# Tuning a helical minibinder against a Bacillota 3'-5' exonuclease

The target was a 3'-5' exonuclease from Bacillota, possibly a single domain of the protein: MKCRICGSPIDNTNLNRCVRFPICPGFIDEITLTVHSIKEYVIFDLETTGFNKKEDRIIEIGAIKIKNDRIIDSFSTLCSPIKNGKQMYISAKITELTGIKNADLINRIPENEAVKNFMNWLGESKISVAHNGLKFDIPFLKEACKRSNVEFKFTHILDTMLLSKALNYVNNGNIPNNKQETLARYFGIKYGAHRAINDCEALYQIFRMIKDDAVNINFSLKKI

The starting design was a minibinder of 86 residues: MTDLERHKALVDELLAKRKAAKEAGQSIAEVLGPQRAEIEEAIAAIRATDAEAARERGGGELSPEEFRRRRIRFTLEFLLEQIENQ

Predicted starting complex, target first:
């Protein structure tokens, strides 16, 4: 693979940076493509104890690996939310939103093992897809990897919320907002079955429907 | 003209009126309100068609036409809410 700026090789052992880094800023490139040109990617979703990436913990990771428009593998794990050596507990509101009960989180693998397993499962897949993932899932996972001494291996994200905004569904008046639930209902896709893996499946179907609408739209993958 | 084409044309007309109303600072409820009965009739027709299609299909994935009708119905229901909320 060649750097988009200078044509030099890409160092895939160092976060896919240009071998001339820091002289060449190749690792800060955004890749602009059509959504149809992305043939291999991982859709993932996190369930957490809350929204604060430093104070809250991952309780579930779900992901599906897509190659040539087919799901070729899946990953799903619960993990015990441990902070400062103590088991955390989730609120009834979090249980309602996620379908995960405190009893489900007892005696599970710790977060550090869960993120290590997830990063190892990725293999050579470096492109992520997530809804609002640029603002939430990616920073949250990065912090968990840092806390766990695990190398974060995604290089880019396609954020489906940003893609939905670029297609103007809200601005044109078709839908009231770009929430995943709204898109699922608009496209007629079942949503709300709980658990991260089910949200990944729903997002895969949403992404397929958006690709049908976005035949010739160029979209930038965000470097992360 | 098929019912699907007719209902899609209705959505396109209503969205164009909605856009013009917003640009002019007009109330969406006042501009679209005269078409409330037409919107309600289209929603009911789509629901009836999809109920019959579901019985005939018996399960499995939605057909392309079922997906298109659900998208049209969603937008019609959203427009109806905007009429009702004043």
């Amino acid at each position: 693979m060649k750097c988009r700026i200078c044509g030099s090789p890409i160092d895939n052992t160092n976060l896919n940076r240009c071998v001339r880094f820091p002289i060449c800023p190749g690792f800060i490139d955004e890749i602009t493509l059509t959504v149809h040109s992305i043939k291999e990617y991982v859709i993932f979703d996190l369930e957490t104890t809350g929204f604060n990436k430093k104070e809250d913990r991952i309780i579930e990771i779900g992901a599906i690996k897509i190659k040539n428009d087919r799901i070729i593998d899946s990953f799903s794990t619960l993990c015990s939310p441990i902070k400062n050596g103590k088991q955390m507990y989730i609120s009834a509101k979090i249980t309602e939103l996620t379908g995960i009960k405190n009893a489900d989180l007892i005696n599970r693998i710790p977060e550090n093992e869960a993120v290590k397993n997830f990063m190892n499962w990725l293999g050579e897949s470096k492109i992520s897809v997530a809804h609002n993932g640029l603002k939430f899932d990616i920073p949250f996972l990065k912090e968990a990897c840092k806390r766990s001494n695990v190398e974060f291996k995604f290089t880019h994200i396609l954020d489906t919320m940003l893609l939905s905004k670029a297609l103007n569904y809200v601005n044109n008046g078709n839908i009231p907002n770009n929430k995943q639930e709204t898109l699922a209902r608009y496209f007629g896709i079942k949503y709300g079955a709980h658990r991260a893996i089910n949200d990944c499946e729903a997002l895969y179907q949403i992404f397929r429907m958006i690709k049908d609408d976005a035949v010739n739209i160029n979209f930038s993958l965000k470097k992360i | 003209m098929t019912d699907l084409e007719r209902h899609k044309a209705l959505v396109d007309e209503l969205l164009a009126k909605r856009k013009a109303a917003k640009e002019a600072g007009q109330s969406i409820a006042e501009v679209l309100g005269p078409q409330r009965a037409e919107i309600e009739e289209a929603i009911a027709a789509i629901r009836a068609t999809d109920a019959e299609a579901a019985r005939e299909r018996g399960g499995g994935e939605l057909s392309p036409e079922e997906f298109r009708r659900r998208r049209i119905r969603f937008t019609l229901e959203f427009l109806l809410e905007q009429i009702e909320n004043q």

The site on the target combined a loop, Gly173 to Pro176, with a largely helical surface that included Arg185, Tyr186, Phe187, Met209 and Asp213. The binder faced it mainly with helix 4, while helix 1 approached the loop. Every statement about binding here was inferred from predicted structures, with nothing measured at the bench.

Each step made one edit to the parent sequence, meaning the best design up to that point, and was judged against it. An edit was carried forward only if predicted affinity rose.

## The middle of helix 4

The first step, R71H, gave a much lower predicted affinity. The binder's Arg71 had lain against the target's Tyr186 and Phe187, hydrogen bonding to Tyr186 and forming a salt bridge with Asp213. Histidine is shorter and mostly neutral, so it probably could not maintain that bridge. The variant had no reliable placement on the target, leaving its own contacts unknown.

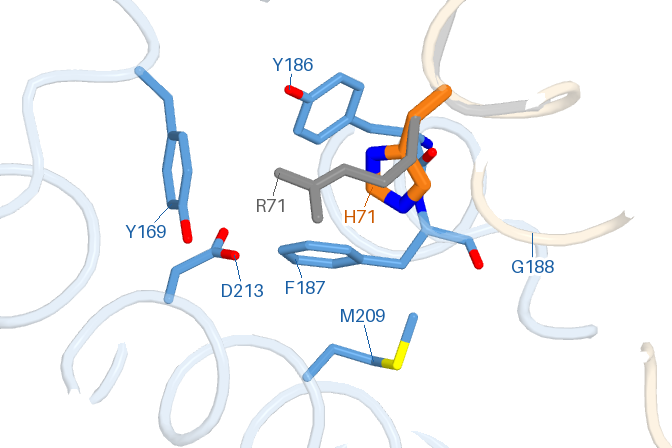
R71H laid onto the parent's pose, with the old side chain in gray, the new one in orange and target residues, including Tyr186, Phe187 and Asp213, in blue. Only one of the repeated predictions is pictured each time, with dashes for its possible hydrogen bonds; the text goes by what most predictions agree on, which may be fewer bonds.

With T75N, one helical turn further along, the modelled interaction became far weaker. The binder's Thr75 had rested against Asn174 in the target loop and hydrogen bonded to its backbone. Asparagine can also donate hydrogen bonds, but from farther out on the side chain. No dependable complex emerged, which suggested that polarity alone was not enough here.

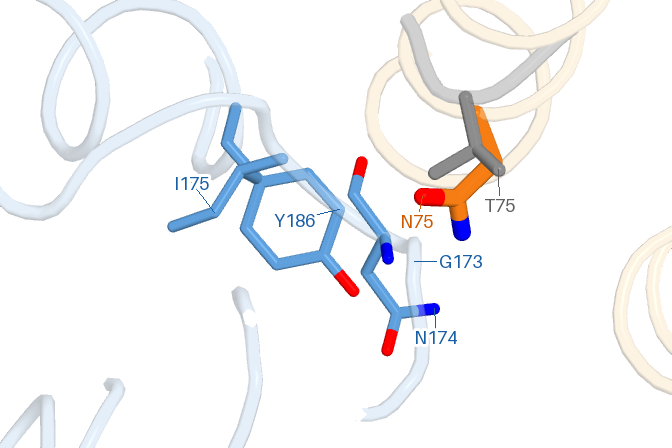
T75N superimposed on the parent's pose, beside the target's Gly173, Asn174 and Ile175.

The R71Q variant was predicted to bind much more weakly, and its position on the target was uncertain. Glutamine offers hydrogen bonding and some of arginine's length, but it has no positive charge to pair with the target's Asp213.

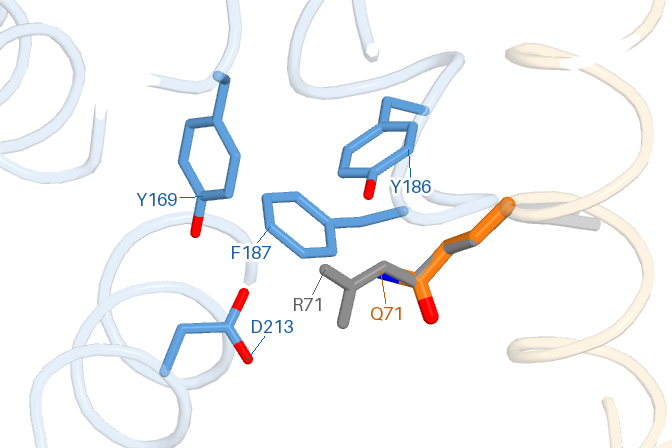
R71Q with the target's Tyr169, Tyr186, Phe187 and Asp213.

R71F lowered predicted affinity sharply. A phenyl ring could in principle nestle against the target's Tyr186 and Phe187, yet no convincing bound arrangement appeared. Nonpolar contact apparently could not substitute for the arginine's hydrogen bond and salt bridge.

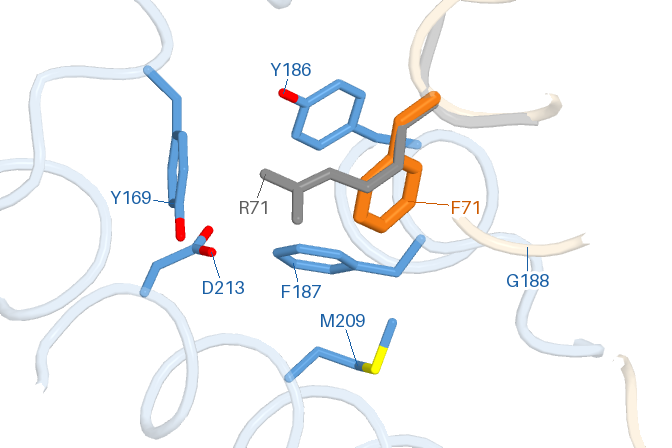
R71F overlaid on the parent's pose, near the target's Tyr186, Phe187, Met209 and Asp213.

After R71I, the modelled interaction was also much weaker, with no settled binding geometry. Isoleucine is short, branched and hydrophobic, so it had no way to reproduce the polar links to the target's Tyr186 and Asp213.

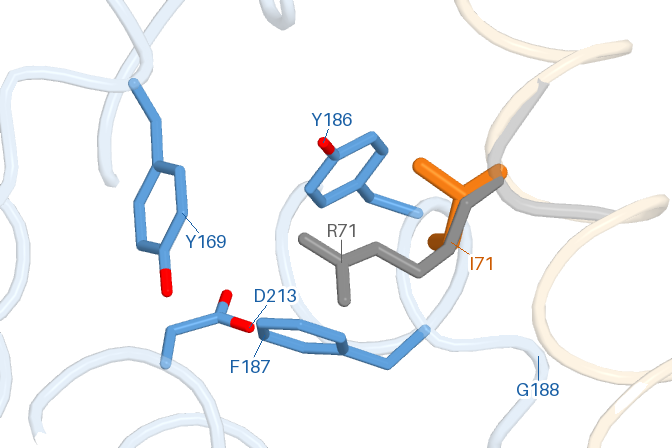
R71I placed on the parent's pose, with the target's Tyr186, Phe187 and Asp213.

## Around the target loop and toward the end of helix 4

In helix 1, R18Y produced a large drop in predicted affinity. The binder's Arg18 had only grazed the target's Asn172 and Gly173, and the tyrosine variant could not be placed reliably. Such light contact did not explain so large an effect.

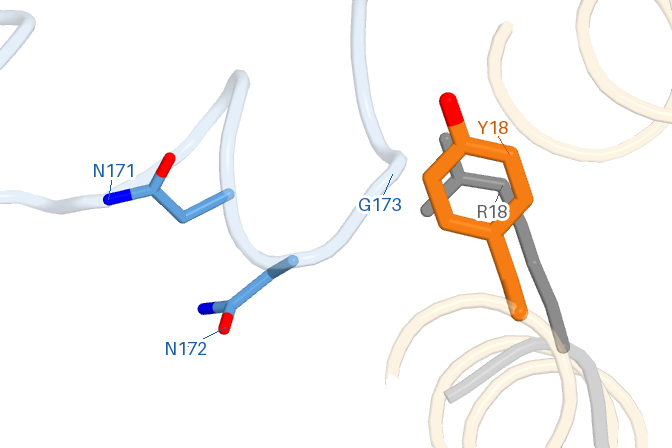
R18Y beside the target's Asn171, Asn172 and Gly173.

Back on helix 4, T75Q was predicted to bind far more weakly. It removed the threonine hydroxyl that had bonded to the backbone of the target's Asn174, and the resulting complex was poorly defined. Together with T75N, this suggested that the loop suited a compact side chain better than a longer amide.

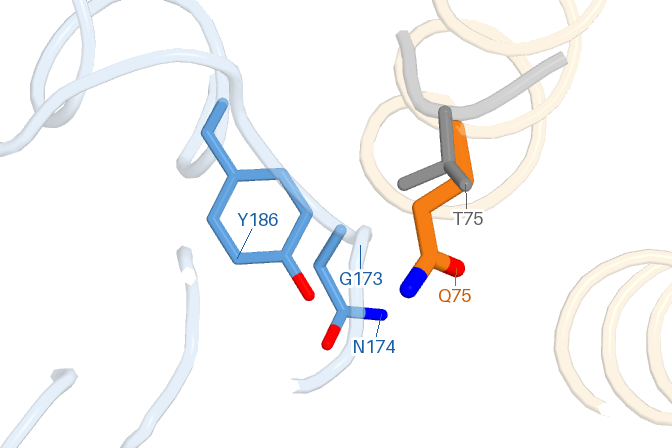
T75Q laid onto the parent's pose, near the target's Gly173, Asn174 and Tyr186.

Predicted affinity was much lower with F78Q. The ring of the binder's Phe78 had covered Gly173, Ile175 and Pro176, a mostly nonpolar face of the target loop. A flexible, polar glutamine was probably a poor cover for that face, although the model was too uncertain to show its contacts.

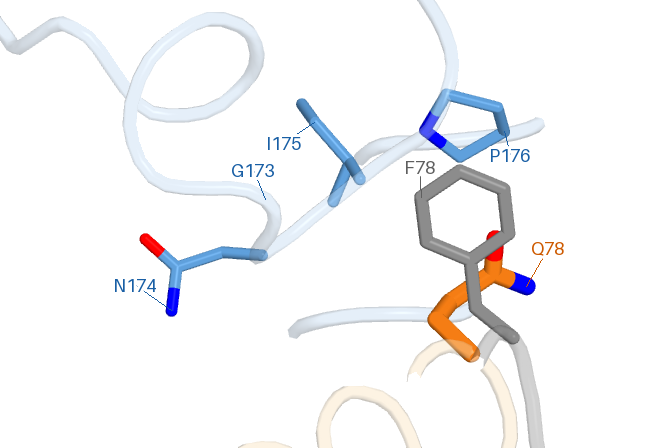
F78Q with the target loop from Gly173 to Pro176.

E84R, near the end of helix 4, raised predicted affinity. Neither the binder's Glu84 nor the arginine replacing it made a persistent contact with the target, so the contacts offered no explanation. Reversing the charge may have altered long-range electrostatics or steadied the helix, whose C-terminal end tends to favor positive residues. The edit became part of the parent sequence.

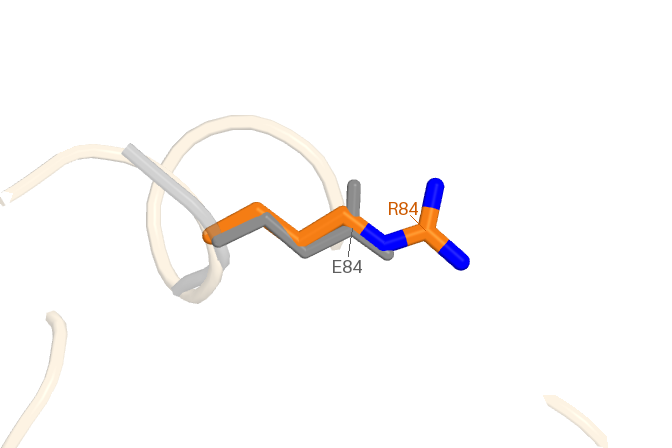
E84R on the binder, with no target residue near enough to be drawn.

On this new parent, L15N in helix 1 made the modelled interaction much weaker. The binder's Leu15 had touched the target's Gly173. Asn15 kept that contact and added hydrogen bonds to the target's Asn174 and the backbone of Asn172, while the binder's Phe74 lost touch with the target's Thr182. New hydrogen bonds need not be a net gain, because polar groups must shed water to form them. That cost, or the loss of leucine's hydrophobic packing, may have dominated.

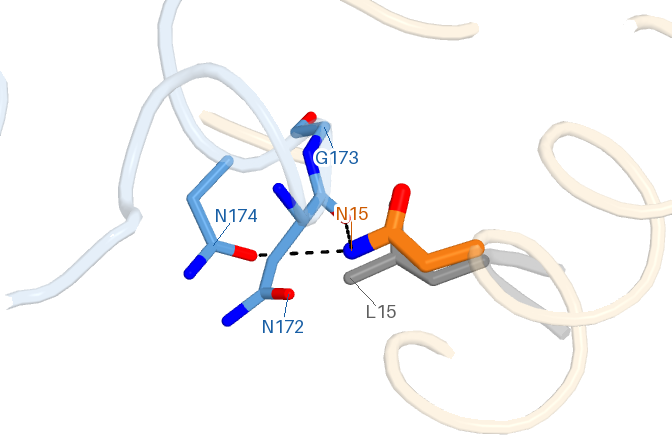
L15N next to the target's Asn172, Gly173 and Asn174.

## The binder face spanning Pro176 and Tyr186 of the target

The R71Y variant had a far lower predicted affinity and no trustworthy bound position. Tyrosine combines a ring with a hydroxyl that can hydrogen bond, but like the earlier replacements for the binder's Arg71, it could not extend a positive charge toward the target's Asp213.

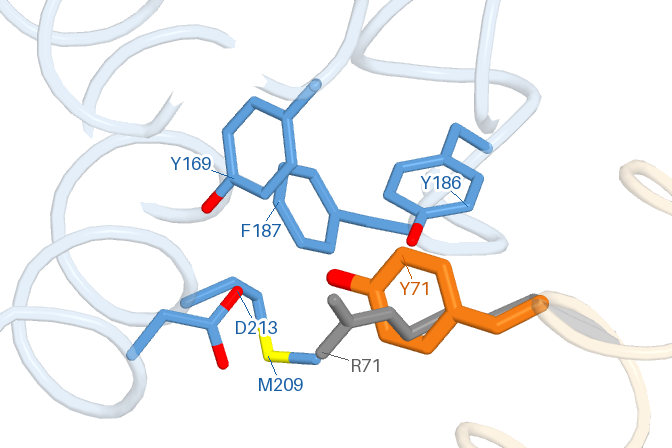
R71Y overlaid on the parent's pose, among the target's Tyr186, Phe187, Met209 and Asp213.

F78Q, now made with Arg84 present in the binder, was again predicted to bind much more weakly. This time the contacts could be read. Gln78 still met the target's Pro176 but had lost Gly173 and Ile175, supporting the idea that the ring's breadth mattered. A new contact between the binder's Phe67 and the target's Phe187 evidently did not compensate.

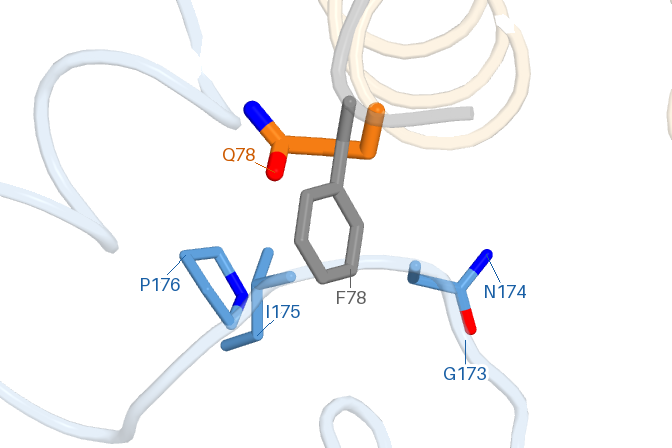
F78Q shown with the target's Gly173, Ile175 and Pro176.

With F74R, predicted affinity fell steeply. The binder's Phe74 had bridged both parts of the site, touching the target's Ile175 and Pro176 in the loop and Thr182, Arg185 and Tyr186 in the adjoining helix. The variant gave no credible complex. Arginine would probably have put a charge among nonpolar groups, close to the like charge of the target's Arg185.

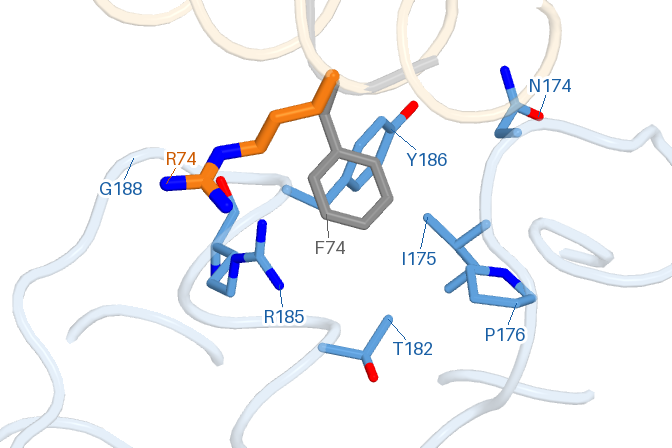
F74R superimposed on the parent's pose, with the target's Ile175, Pro176, Thr182, Arg185 and Tyr186.

## The region around Gly188 and Met209 of the target

The F67V variant, altered earlier along helix 4, was predicted to bind more tightly. In the parent sequence, Phe67 had contacted the target's Gly188 and Met209. The smaller Val67 retained only Met209, while Leu62, in a binder loop, came to rest against Gly188. Trimming the side chain may have let that loop settle closer while preserving a hydrophobic partner for the methionine. F67V was carried forward with E84R.

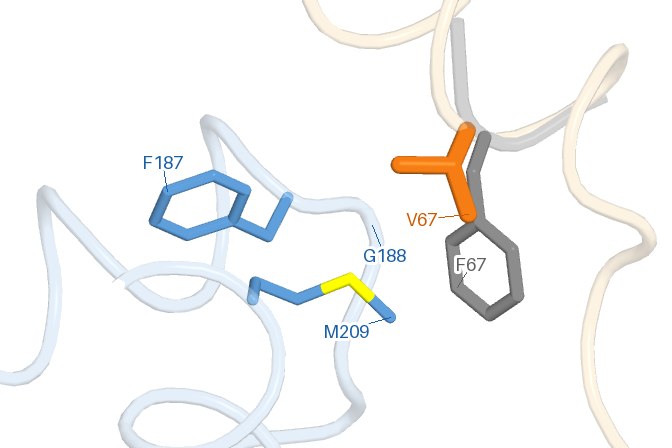
F67V near the target's Phe187, Gly188 and Met209.

At the same position, V67D greatly weakened the modelled interaction and left the binder's placement in doubt. Aspartate is close to valine in size, but its charged carboxylate was probably a poor neighbor for the target's nonpolar Met209. Small size alone therefore seemed insufficient.

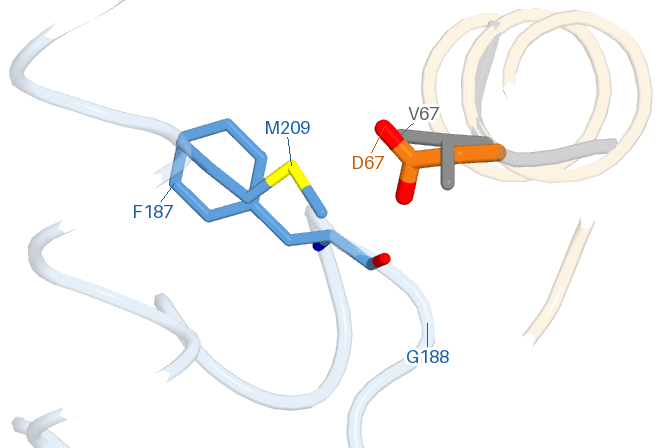
V67D laid onto the parent's pose, beside the target's Phe187, Gly188 and Met209.

Predicted affinity was higher after R70N, also in helix 4. The binder's Arg70 had leaned on the target's Gly188, whereas Asn70 hydrogen bonded to the backbone of the target's Arg185 and Tyr186. These residues lie near the end of a helix, where backbone carbonyls often lack partners, and the short amide plausibly had the right reach for them. The edit joined the parent sequence.

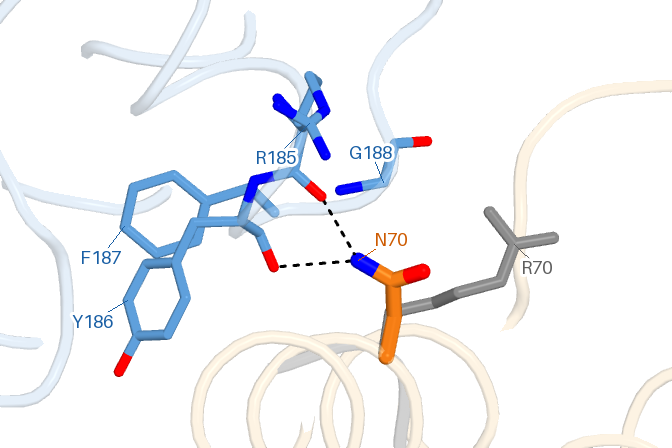
R70N with the target's Arg185, Tyr186, Phe187 and Gly188.

R71Y, repeated on this parent, was predicted to bind far more weakly, and no well-defined complex formed in the model. The hydrogen bonds from the binder's neighboring Asn70 had apparently not made the arginine's links to the target's Tyr186 and Asp213 dispensable.

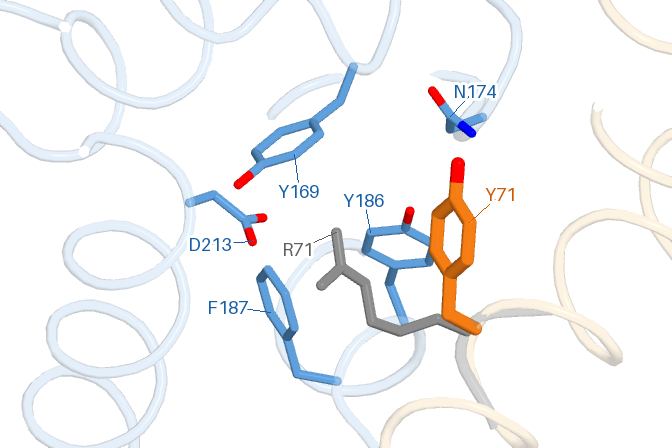
R71Y placed on the parent's pose, near the target's Asn174, Tyr186, Phe187 and Asp213.

## The whole interface

The top-ranked design combined F67V, R70N and E84R, and its predicted affinity was much higher than that of the starting design.

Its sequence was: MTDLERHKALVDELLAKRKAAKEAGQSIAEVLGPQRAEIEEAIAAIRATDAEAARERGGGELSPEEVRRNRIRFTLEFLLEQIRNQ

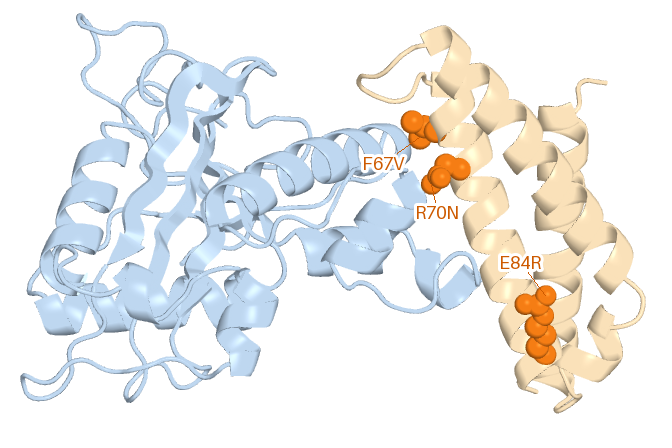
The final complex, with the target in pale blue, the binder in pale orange and the side chains that differed from the start as orange spheres.

Against this target, the predictions favored an interface carried by one face of the binder's helix 4. Position 71 called for arginine, which could lie along the target's Tyr186 and Phe187 while reaching Asp213. Phenylalanines at binder positions 74 and 78 suited the nonpolar surface around the target's Ile175 and Pro176. Short polar side chains matched the target's backbone, with the binder's Thr75 meeting Asn174 and its Asn70 meeting Arg185 and Tyr186.

Around that core, the predictions preferred a small hydrophobic residue at binder position 67 against the target's Met209, and leucine at position 15 against Gly173. They also favored arginine at binder positions 18 and 84, for reasons the contacts did not reveal. The changes to avoid were removing the long, charged side chain at 71, putting an amide at 75, and trading the hydrophobic residues at 15, 67, 74 or 78 for polar or charged ones, even where the trade added hydrogen bonds.